# Fitting a helical minibinder to a response regulator receiver protein

The site on this response regulator receiver protein from Hyphomicrobiales mixes charged groups with aromatic rings. Covering such a surface displaces water, a cost that a binder must repay with new interactions. All structures and binding outcomes here were computed, and none was measured.

Target sequence: MEVRARILIVEDEWLIAEDHAASLREAGYVVVGPVPSVKQALQAMENQEIDLALLDIQLWKEMSLPLAEHLKAKGVPFAFLSGYSDQKLPPDLSDREVIPKPVDAAFLAEAVARLCKHTG

Starting binder, 71 residues: SLEEEREELERRIEYSEAQYEEKLEDLEEEIEAAGGGDEELKREYESVAIEFRNFQQRARVRRERMRLRMQ

Predicted complex (target, then binder):
């Protein structure tokens, strides 16, 4: 079995999280999580290597920006997912791709493939 | 088992529904506290309401799929 890229999904709306996870698994990736919080994402990163992360900008009770800063410091590539509300990104994160929701499976898989190639 | 899967699906739907409802209630209180003049809060409320409606549609699809699997 080939070594597959490991994609962390951080999303606390469970049905969206499952849809994204299913799409990426169908495309051949290993999904880490999905996890619903920054705390659980950090725990997942402690337990295994992550090749790319997909972050919902706004979680129920917190923003994912502290996690994004942590990923940047670790050199782990990531992109944001954004709902209907515009979100302000700090200048040091404003160069990151922001994928609007809803996102279809083909677009999501293509974005992950593109992001993994540029970093690996 | 299918019955365990159905119970887990319902538990997760109920959790998400409660989160949407709590967020909408919190925003209603903030809008009222601001006297109804904060347009950014109103836009956020409408955005969350749209997300909740989309969630309800996703939940309906998942419930129907589970119902058919259990026939």
């Amino acid at each position: 079995m080939e070594v597959r890229a490991r994609i962390l999904i951080v999303e606390d709306e469970w049905l969206i999280a499952e849809d994204h996870a299913a799409s990426l698994r169908e495309a051949g990736y290993v999904v880490v999580g999905p996890v619903p919080s920054v705390k659980q994402a950090l725990q997942a990163m402690e337990n295994q290597e992550i090749d790319l992360a997909l972050l919902d900008i706004q979680l129920w009770k917190e923003m994912s920006l502290p996690l994004a800063e942590h990923l940047k410091a670790k050199g782990v590539p990531f992109a944001f997912l954004s709902g209907y509300s515009d979100q302000k990104l700090p200048p040091d994160l404003s160069d990151r791709e922001v994928i609007p929701k809803p996102v279809d499976a083909a677009f999501l898989a293509e974005a992950v493939a593109r992001l993994c190639k540029h970093t690996g | 088992s299918l019955e365990e899967e159905r119970e887990e699906l319902e538990r997760r739907i109920e959790y998400s529904e409660a989160q949407y409802e709590e967020k909408l209630e919190d925003l209603e209180e903030e809008i009222e506290a601001a006297g109804g003049g904060d347009e950014e809060l109103k836009r956020e409320y409408e955005s969350v309401a749209i997300e909740f409606r989309n969630f309800q549609q996703r939940a309906r699809v998942r419930r129907e799929r589970m119902r058919l699997r259990m026939q």

Each round applied swaps to the template, the best binder so far, and was compared with it.

## Helices 1 and 2

Round 1 made S16Q, Y20L and E22Q in helix 1. The starting binder had no reliable pose, so the old residues had no assignable partners. The result was a looser predicted binder. Its placement was also uncertain, leaving the drop unexplained.

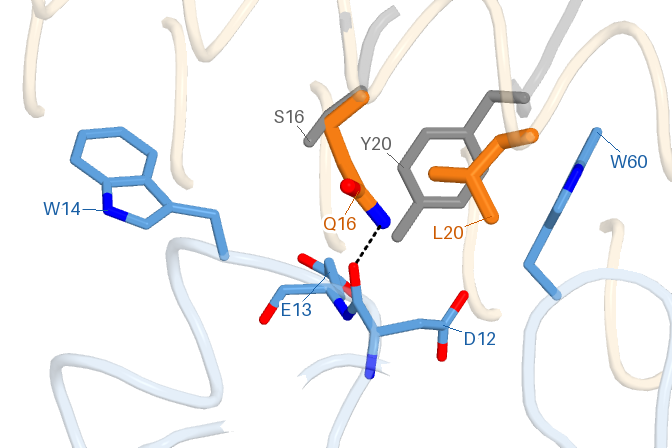
S16Q and Y20L with target D12, E13, W14 and W60; close-ups show old side chains gray, new ones orange and target residues blue. Dashes in these pictures mark polar contacts in a single prediction; the text counts only contacts that most of the models share.

Round 2 introduced S16Y, E22W, S47F and R62W, again at positions without known partners. Predicted affinity was compromised. The added rings produced no dependable pose to interpret.

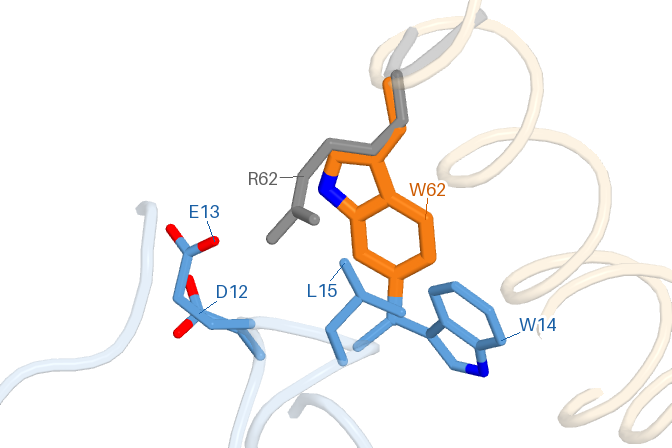
R62W with target D12, E13, W14 and L15, the old binder overlaid on the new pose.

Round 3 tried L9E, E51D and R58K on the same unplaced template. Under these swaps, modelled binding was essentially unaffected, and the pose stayed unresolved.

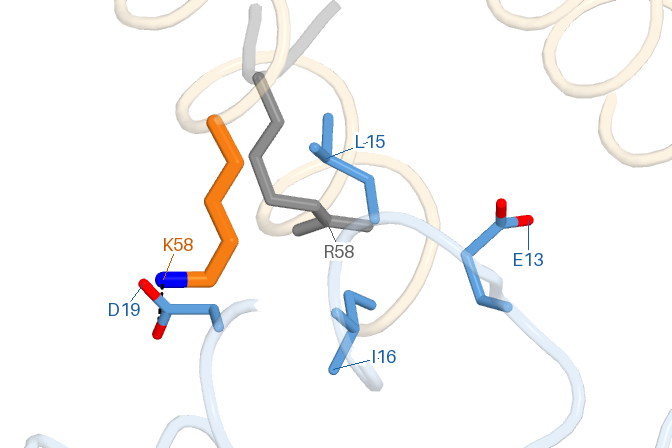
R58K with target E13, L15, I16 and D19.

Round 4 made S47I, E51K and F52H in helix 2, still without established contacts. The computed call was that binding went up, and this became the template. A defined pose appeared: binder K51 formed salt bridges with target E11, D12 and D56, packed against Q58 and hydrogen-bonded to its backbone, despite lying near target K101. Binder I47 rested on target Q58 and Y84, while H52 found no steady partner. Bringing a positive charge to clustered carboxylates plausibly helped, although the swaps were not separated.

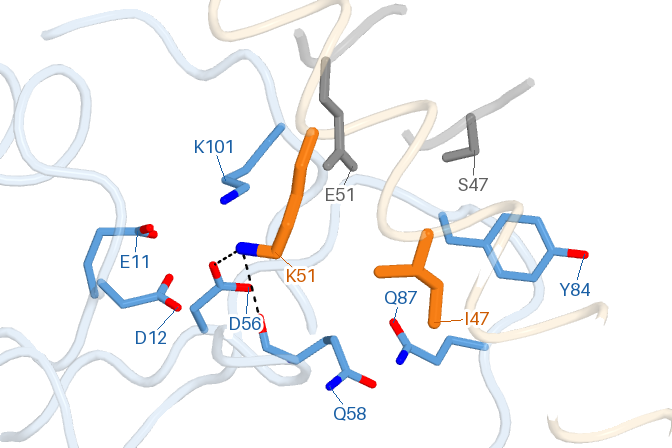
E51K and S47I with target E11, D12, D56, Q58, Y84, Q87 and K101.

Round 5 combined R12K, E46R and K51E. Binder R12 had lain against target W14 and paired with E18, binder E46 had touched target Y84, and K51 had occupied the acidic cluster. With these swaps, the binder was expected to bind far worse. The defined pose vanished, possibly because glutamate at 51 was repelled by the cluster.

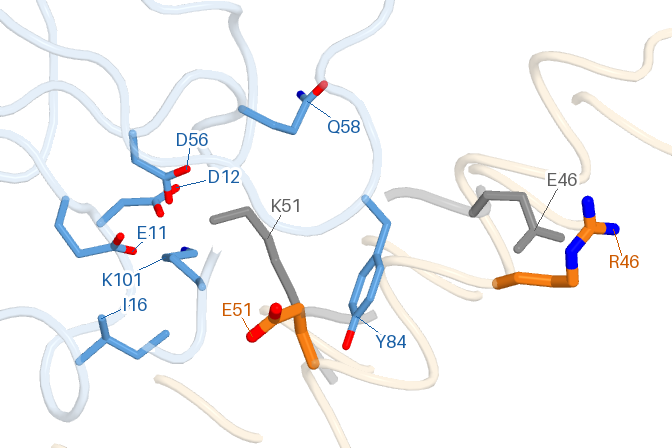
K51E and E46R with target E11, D12, D56, Q58, Y84 and K101.

Round 6 made R12Q, I13L and R43I. Binder R12 and I13 had both met target W14, R12 also pairing with E18, while binder R43 had grazed target Y84 and Q87. The result was a far looser predicted binder, with no reliable pose. Removing positive charges facing an acidic target may have contributed.

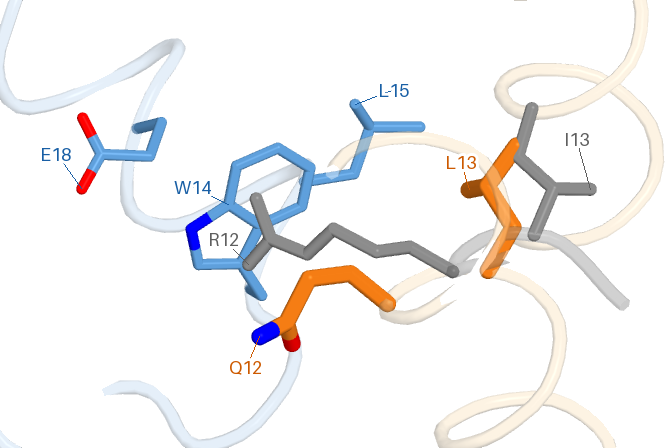
R12Q and I13L with target W14, L15 and E18.

## The loop at target W60 and K61

Round 7 tested K23Y alone, where the helix 1 lysine had leaned on target W60. Predicted affinity improved, and the swap was kept. Binder Y23 covered target W60 and K61 and hydrogen-bonded to the K61 backbone, while binder E46 gained a hydrogen bond to target Y84. A ring probably suited this spot by offering broad packing without placing a positive charge beside a lysine.

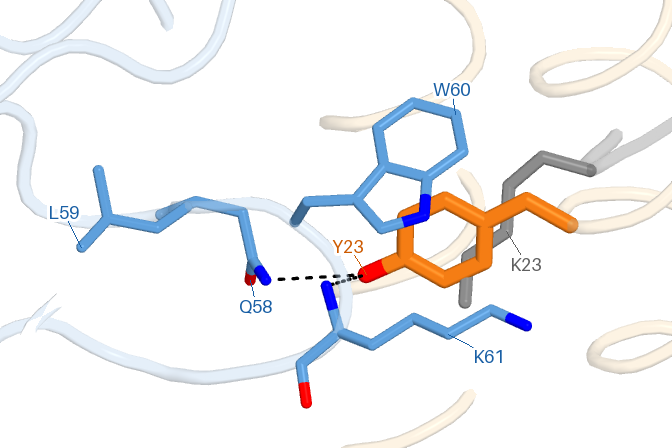
K23Y with target Q58, L59, W60 and K61.

Round 8 paired Y15K with D26E. Binder Y15 had lacked a steady partner, and D26 had formed a salt bridge with target K61. Modelled binding was better, and both swaps were carried forward. Yet binder K15 made no lasting contact, E26 only brushed target K61, and Y23 lost its backbone hydrogen bond. Binder K51 packed on target Q58 again, but the contacts did not clearly explain the gain.

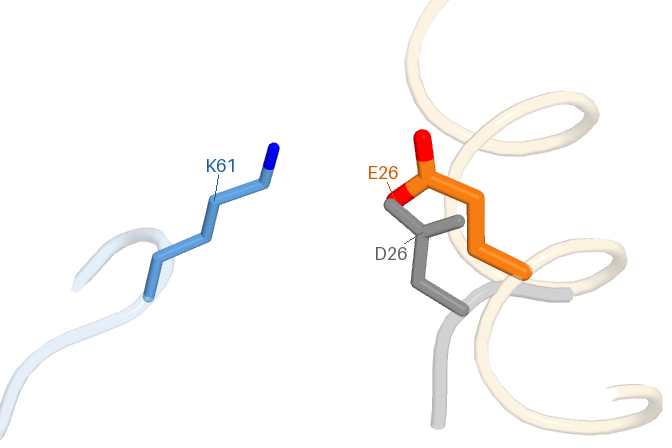
D26E with target K61.

Round 9 made R12H, S16E and Y23F. Binder R12 had engaged target W14 and E18, S16 had hydrogen-bonded to W14, and Y23 had covered W60 and K61. The computed call was that binding went down. Binder F23 retained the packing, H12 kept only target W14, and E16 bonded to that tryptophan's backbone. Binder E8 gained contact with W14 as I13 and F55 lost it, and the salt bridges to target E18 and D56 disappeared. These losses looked likelier causes than the missing hydroxyl.

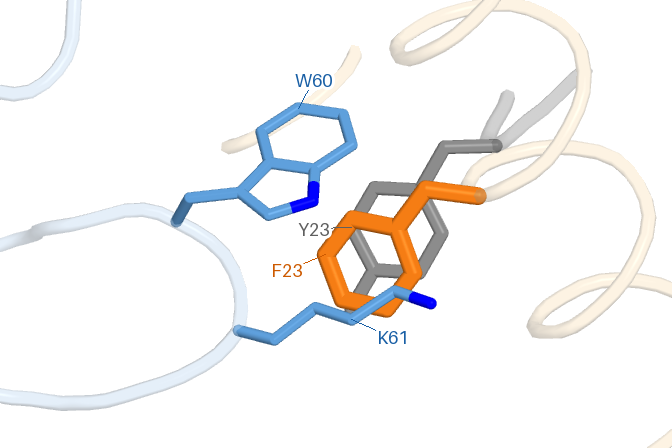
Y23F with target W60 and K61.

## The acidic cluster and the helix at target W14

Round 10 tested K51L alone. The lysine had bridged target D12 and D56 and engaged Q58. With leucine, the binder was expected to bind far worse, and no dependable pose remained. Leucine can pack but offers neither charge nor a side-chain hydrogen bond. Together with the unplaced glutamate and aspartate variants, this suggested that the ammonium group anchored the interface.

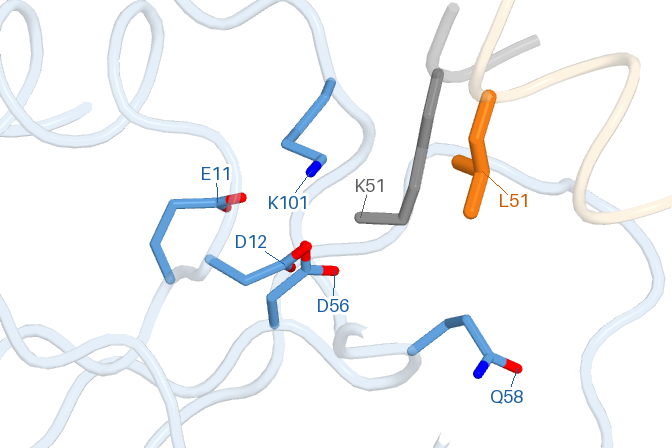
K51L with target E11, D12, D56, Q58 and K101.

Round 11 combined I13M, S16N and R58L. Binder I13 had packed on target W14, S16 had hydrogen-bonded to it, and binder R58 had lain across target L15 and I16. The result was a much looser predicted binder. Binder N16 and L58 preserved those contacts and R62 gained a bond to the target L15 backbone, but M13 scarcely reached W14. Binder F55 also left W14, and K51 stopped packing on target Q58. Poorer coverage of the tryptophan was one plausible cause.

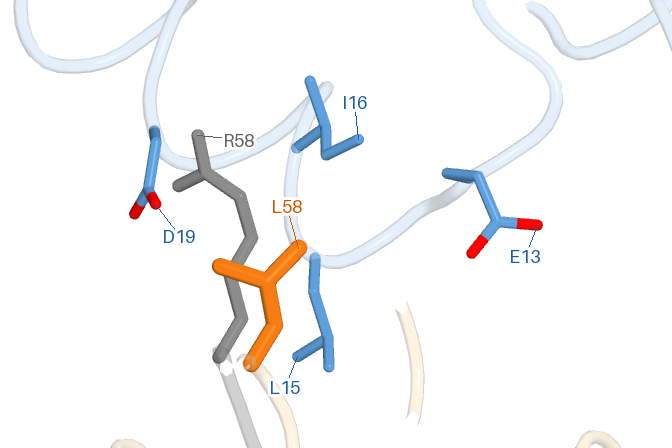
R58L with target E13, L15, I16 and D19.

## Target Y84 and the binder's outer positions

Round 12 made Q19D, E21D, E44L and I50M. Binder Q19 had packed on target W60 and I50 on Y84, while E44 had skimmed Q58 and K61 and E21 had no steady partner. Predicted affinity improved, and all were retained. Binder D19 and M50 kept the same partners, L44 grazed target Q58, and D21 stayed free. Flexible methionine may have fitted the tyrosine better, but the contacts barely changed.

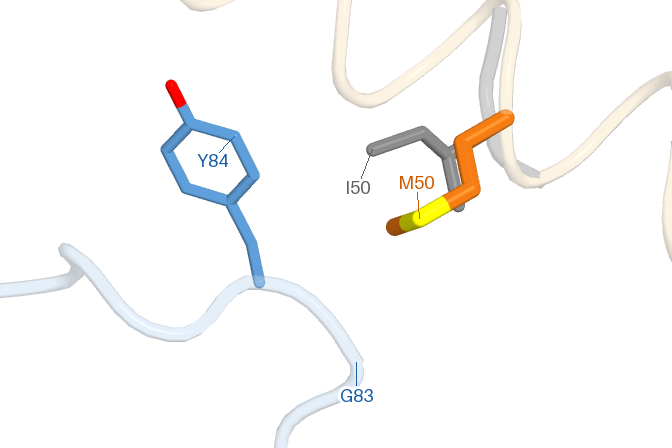
I50M with target G83 and Y84.

Round 13 tried E7A, K42L and R65K, all at positions without steady target contact. Modelled binding was about the same, so the template stood. The new residues also stayed clear, consistent with tolerant positions outside the interface.

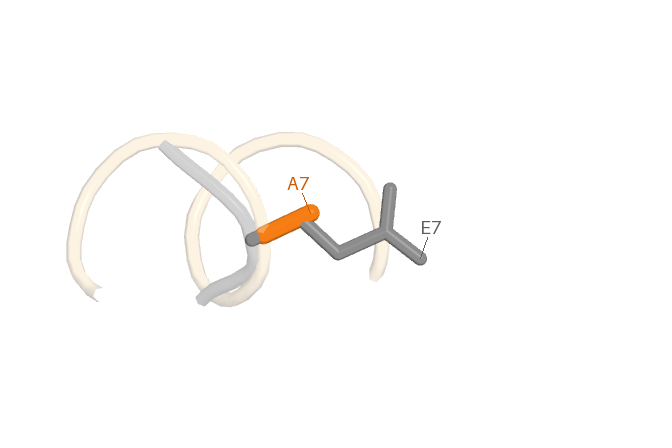
E7A, with no target residue close enough to draw.

Round 14 made A49R, N54G and Q56R, whose original residues likewise had no steady partners. The computed call was that binding went up, and this became the template. None of the replacements made lasting contact, so any reason was speculative; added positive charge may have complemented the acidic target from a distance.

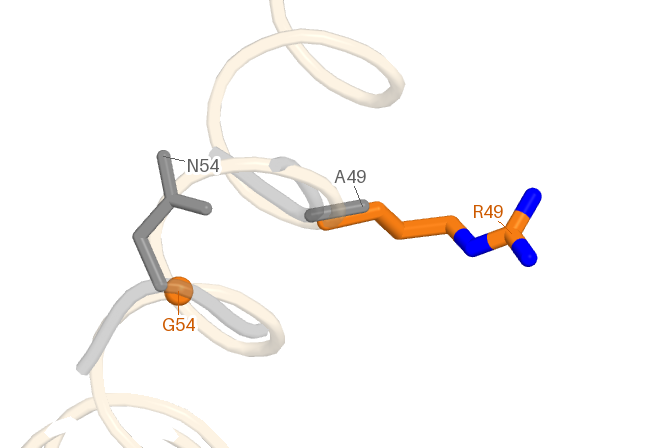
N54G and A49R, with no target residue close enough to draw.

## Around the target's aromatic rings

Round 15 paired Y20F with F55M. Binder Y20 had packed on target W60, and F55 on target E13, W14 and L15. With these swaps, the binder was expected to bind far worse. Binder F20 held its contact, but M55 only brushed target L15, and binder L9 lost W14. Binder R58 switched its salt bridge from target E13 to D19, while K51 picked up E13. Methionine probably could not replace the ring's broad face, although Y20F might have contributed.

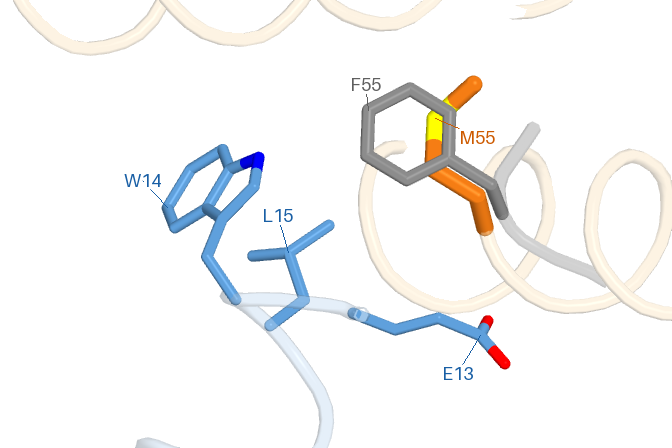
F55M with target E13, W14 and L15.

Round 16 tested L44Y, where leucine had grazed target Q58. The result was a looser predicted binder. Tyrosine only skimmed target Q58 and K61, while binder K51 lost its D56 salt bridge and Q58 packing and moved away from K101. The bulkier residue seemed to unseat the lysine.

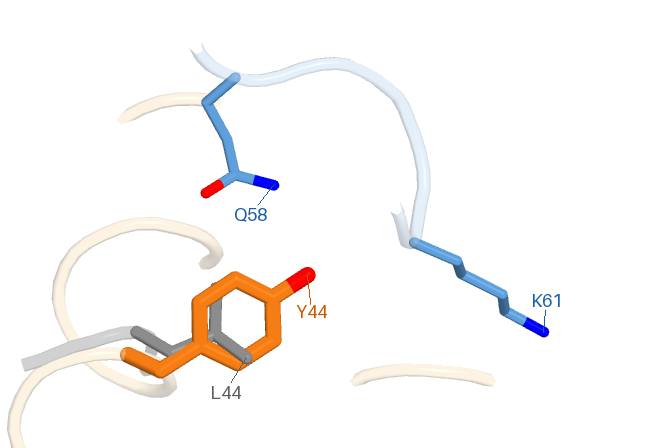
L44Y with target Q58 and K61.

Round 17 made R12M, S16L and R43H. The binder's arginines had paired with target E18 and D86, and both R12 and S16 had contacted W14. Predicted affinity was severely compromised. Binder M12 still packed on target W14, but L16 lost touch and H43 barely reached Y84 and D86. Binder I13 and F55 also left W14. Losing the salt bridges and hydrogen bond likely loosened the surrounding packing.

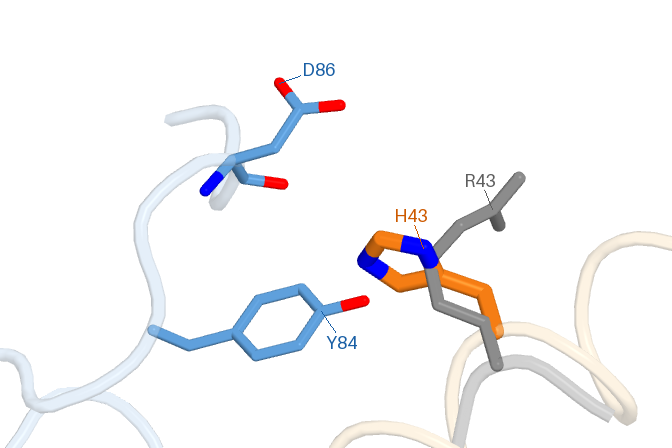
R43H with target Y84 and D86.

Round 18 combined S16N, Y23P and E26D. Binder S16 had hydrogen-bonded to target W14, Y23 had covered W60 and K61, and E26 had by now paired with K61. Modelled binding was far worse. Binder N16 merely packed on W14, P23 retained its partners, and D26 lost contact. Aspartate had reached target K61 in an earlier template, so helix distortion by proline was a likelier explanation than side-chain length.

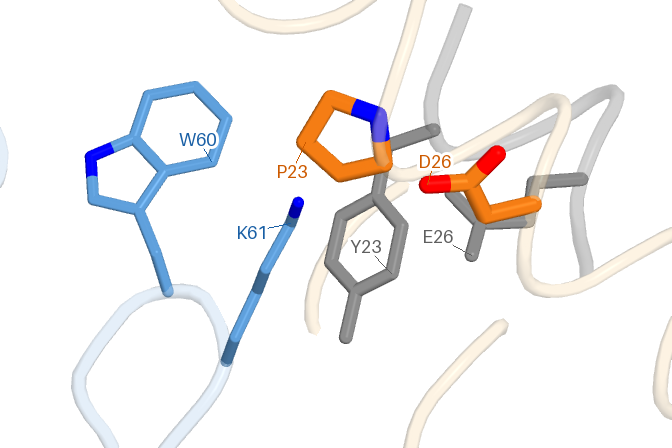
Y23P and E26D with target W60 and K61.

## The whole interface

The best design came from round 14 and accumulated the swaps of rounds 4, 7, 8, 12 and 14. It had a confidently modelled interface and was predicted to bind far better than the start.

Final binder: SLEEEREELERRIEKSEADYDEYLEELEEEIEAAGGGDEELKRLYEIVRMKHRGFRQRARVRRERMRLRMQ

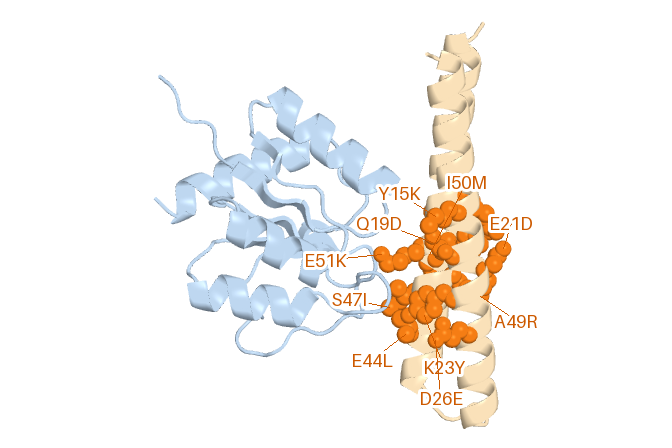
The final complex, target pale blue and binder pale orange, with side chains that differ from the start as orange spheres.

The predictions favored, most clearly, lysine at binder 51 against target D12, D56 and Q58, and tyrosine at binder 23 against target W60 and K61. Support for other interface positions came mostly from grouped swaps. Target W14 was best enclosed by binder L9, R12, I13 and aromatic F55, with a small hydrogen-bonding serine at 16. Binder I47 and M50 supplied nonpolar cover for target Y84, and binder D19 and Y20 flanked target W60.

Around these rings, the favored design matched charges: binder R12 to target E18, R43 to D86, R58 to E13, R62 to E18 and D19, and E26 to K61. The predictions argued against nonpolar or acidic residues at binder 51, a bulky ring at 44, proline at 23, and combinations that removed the interface arginines or uncovered target W14.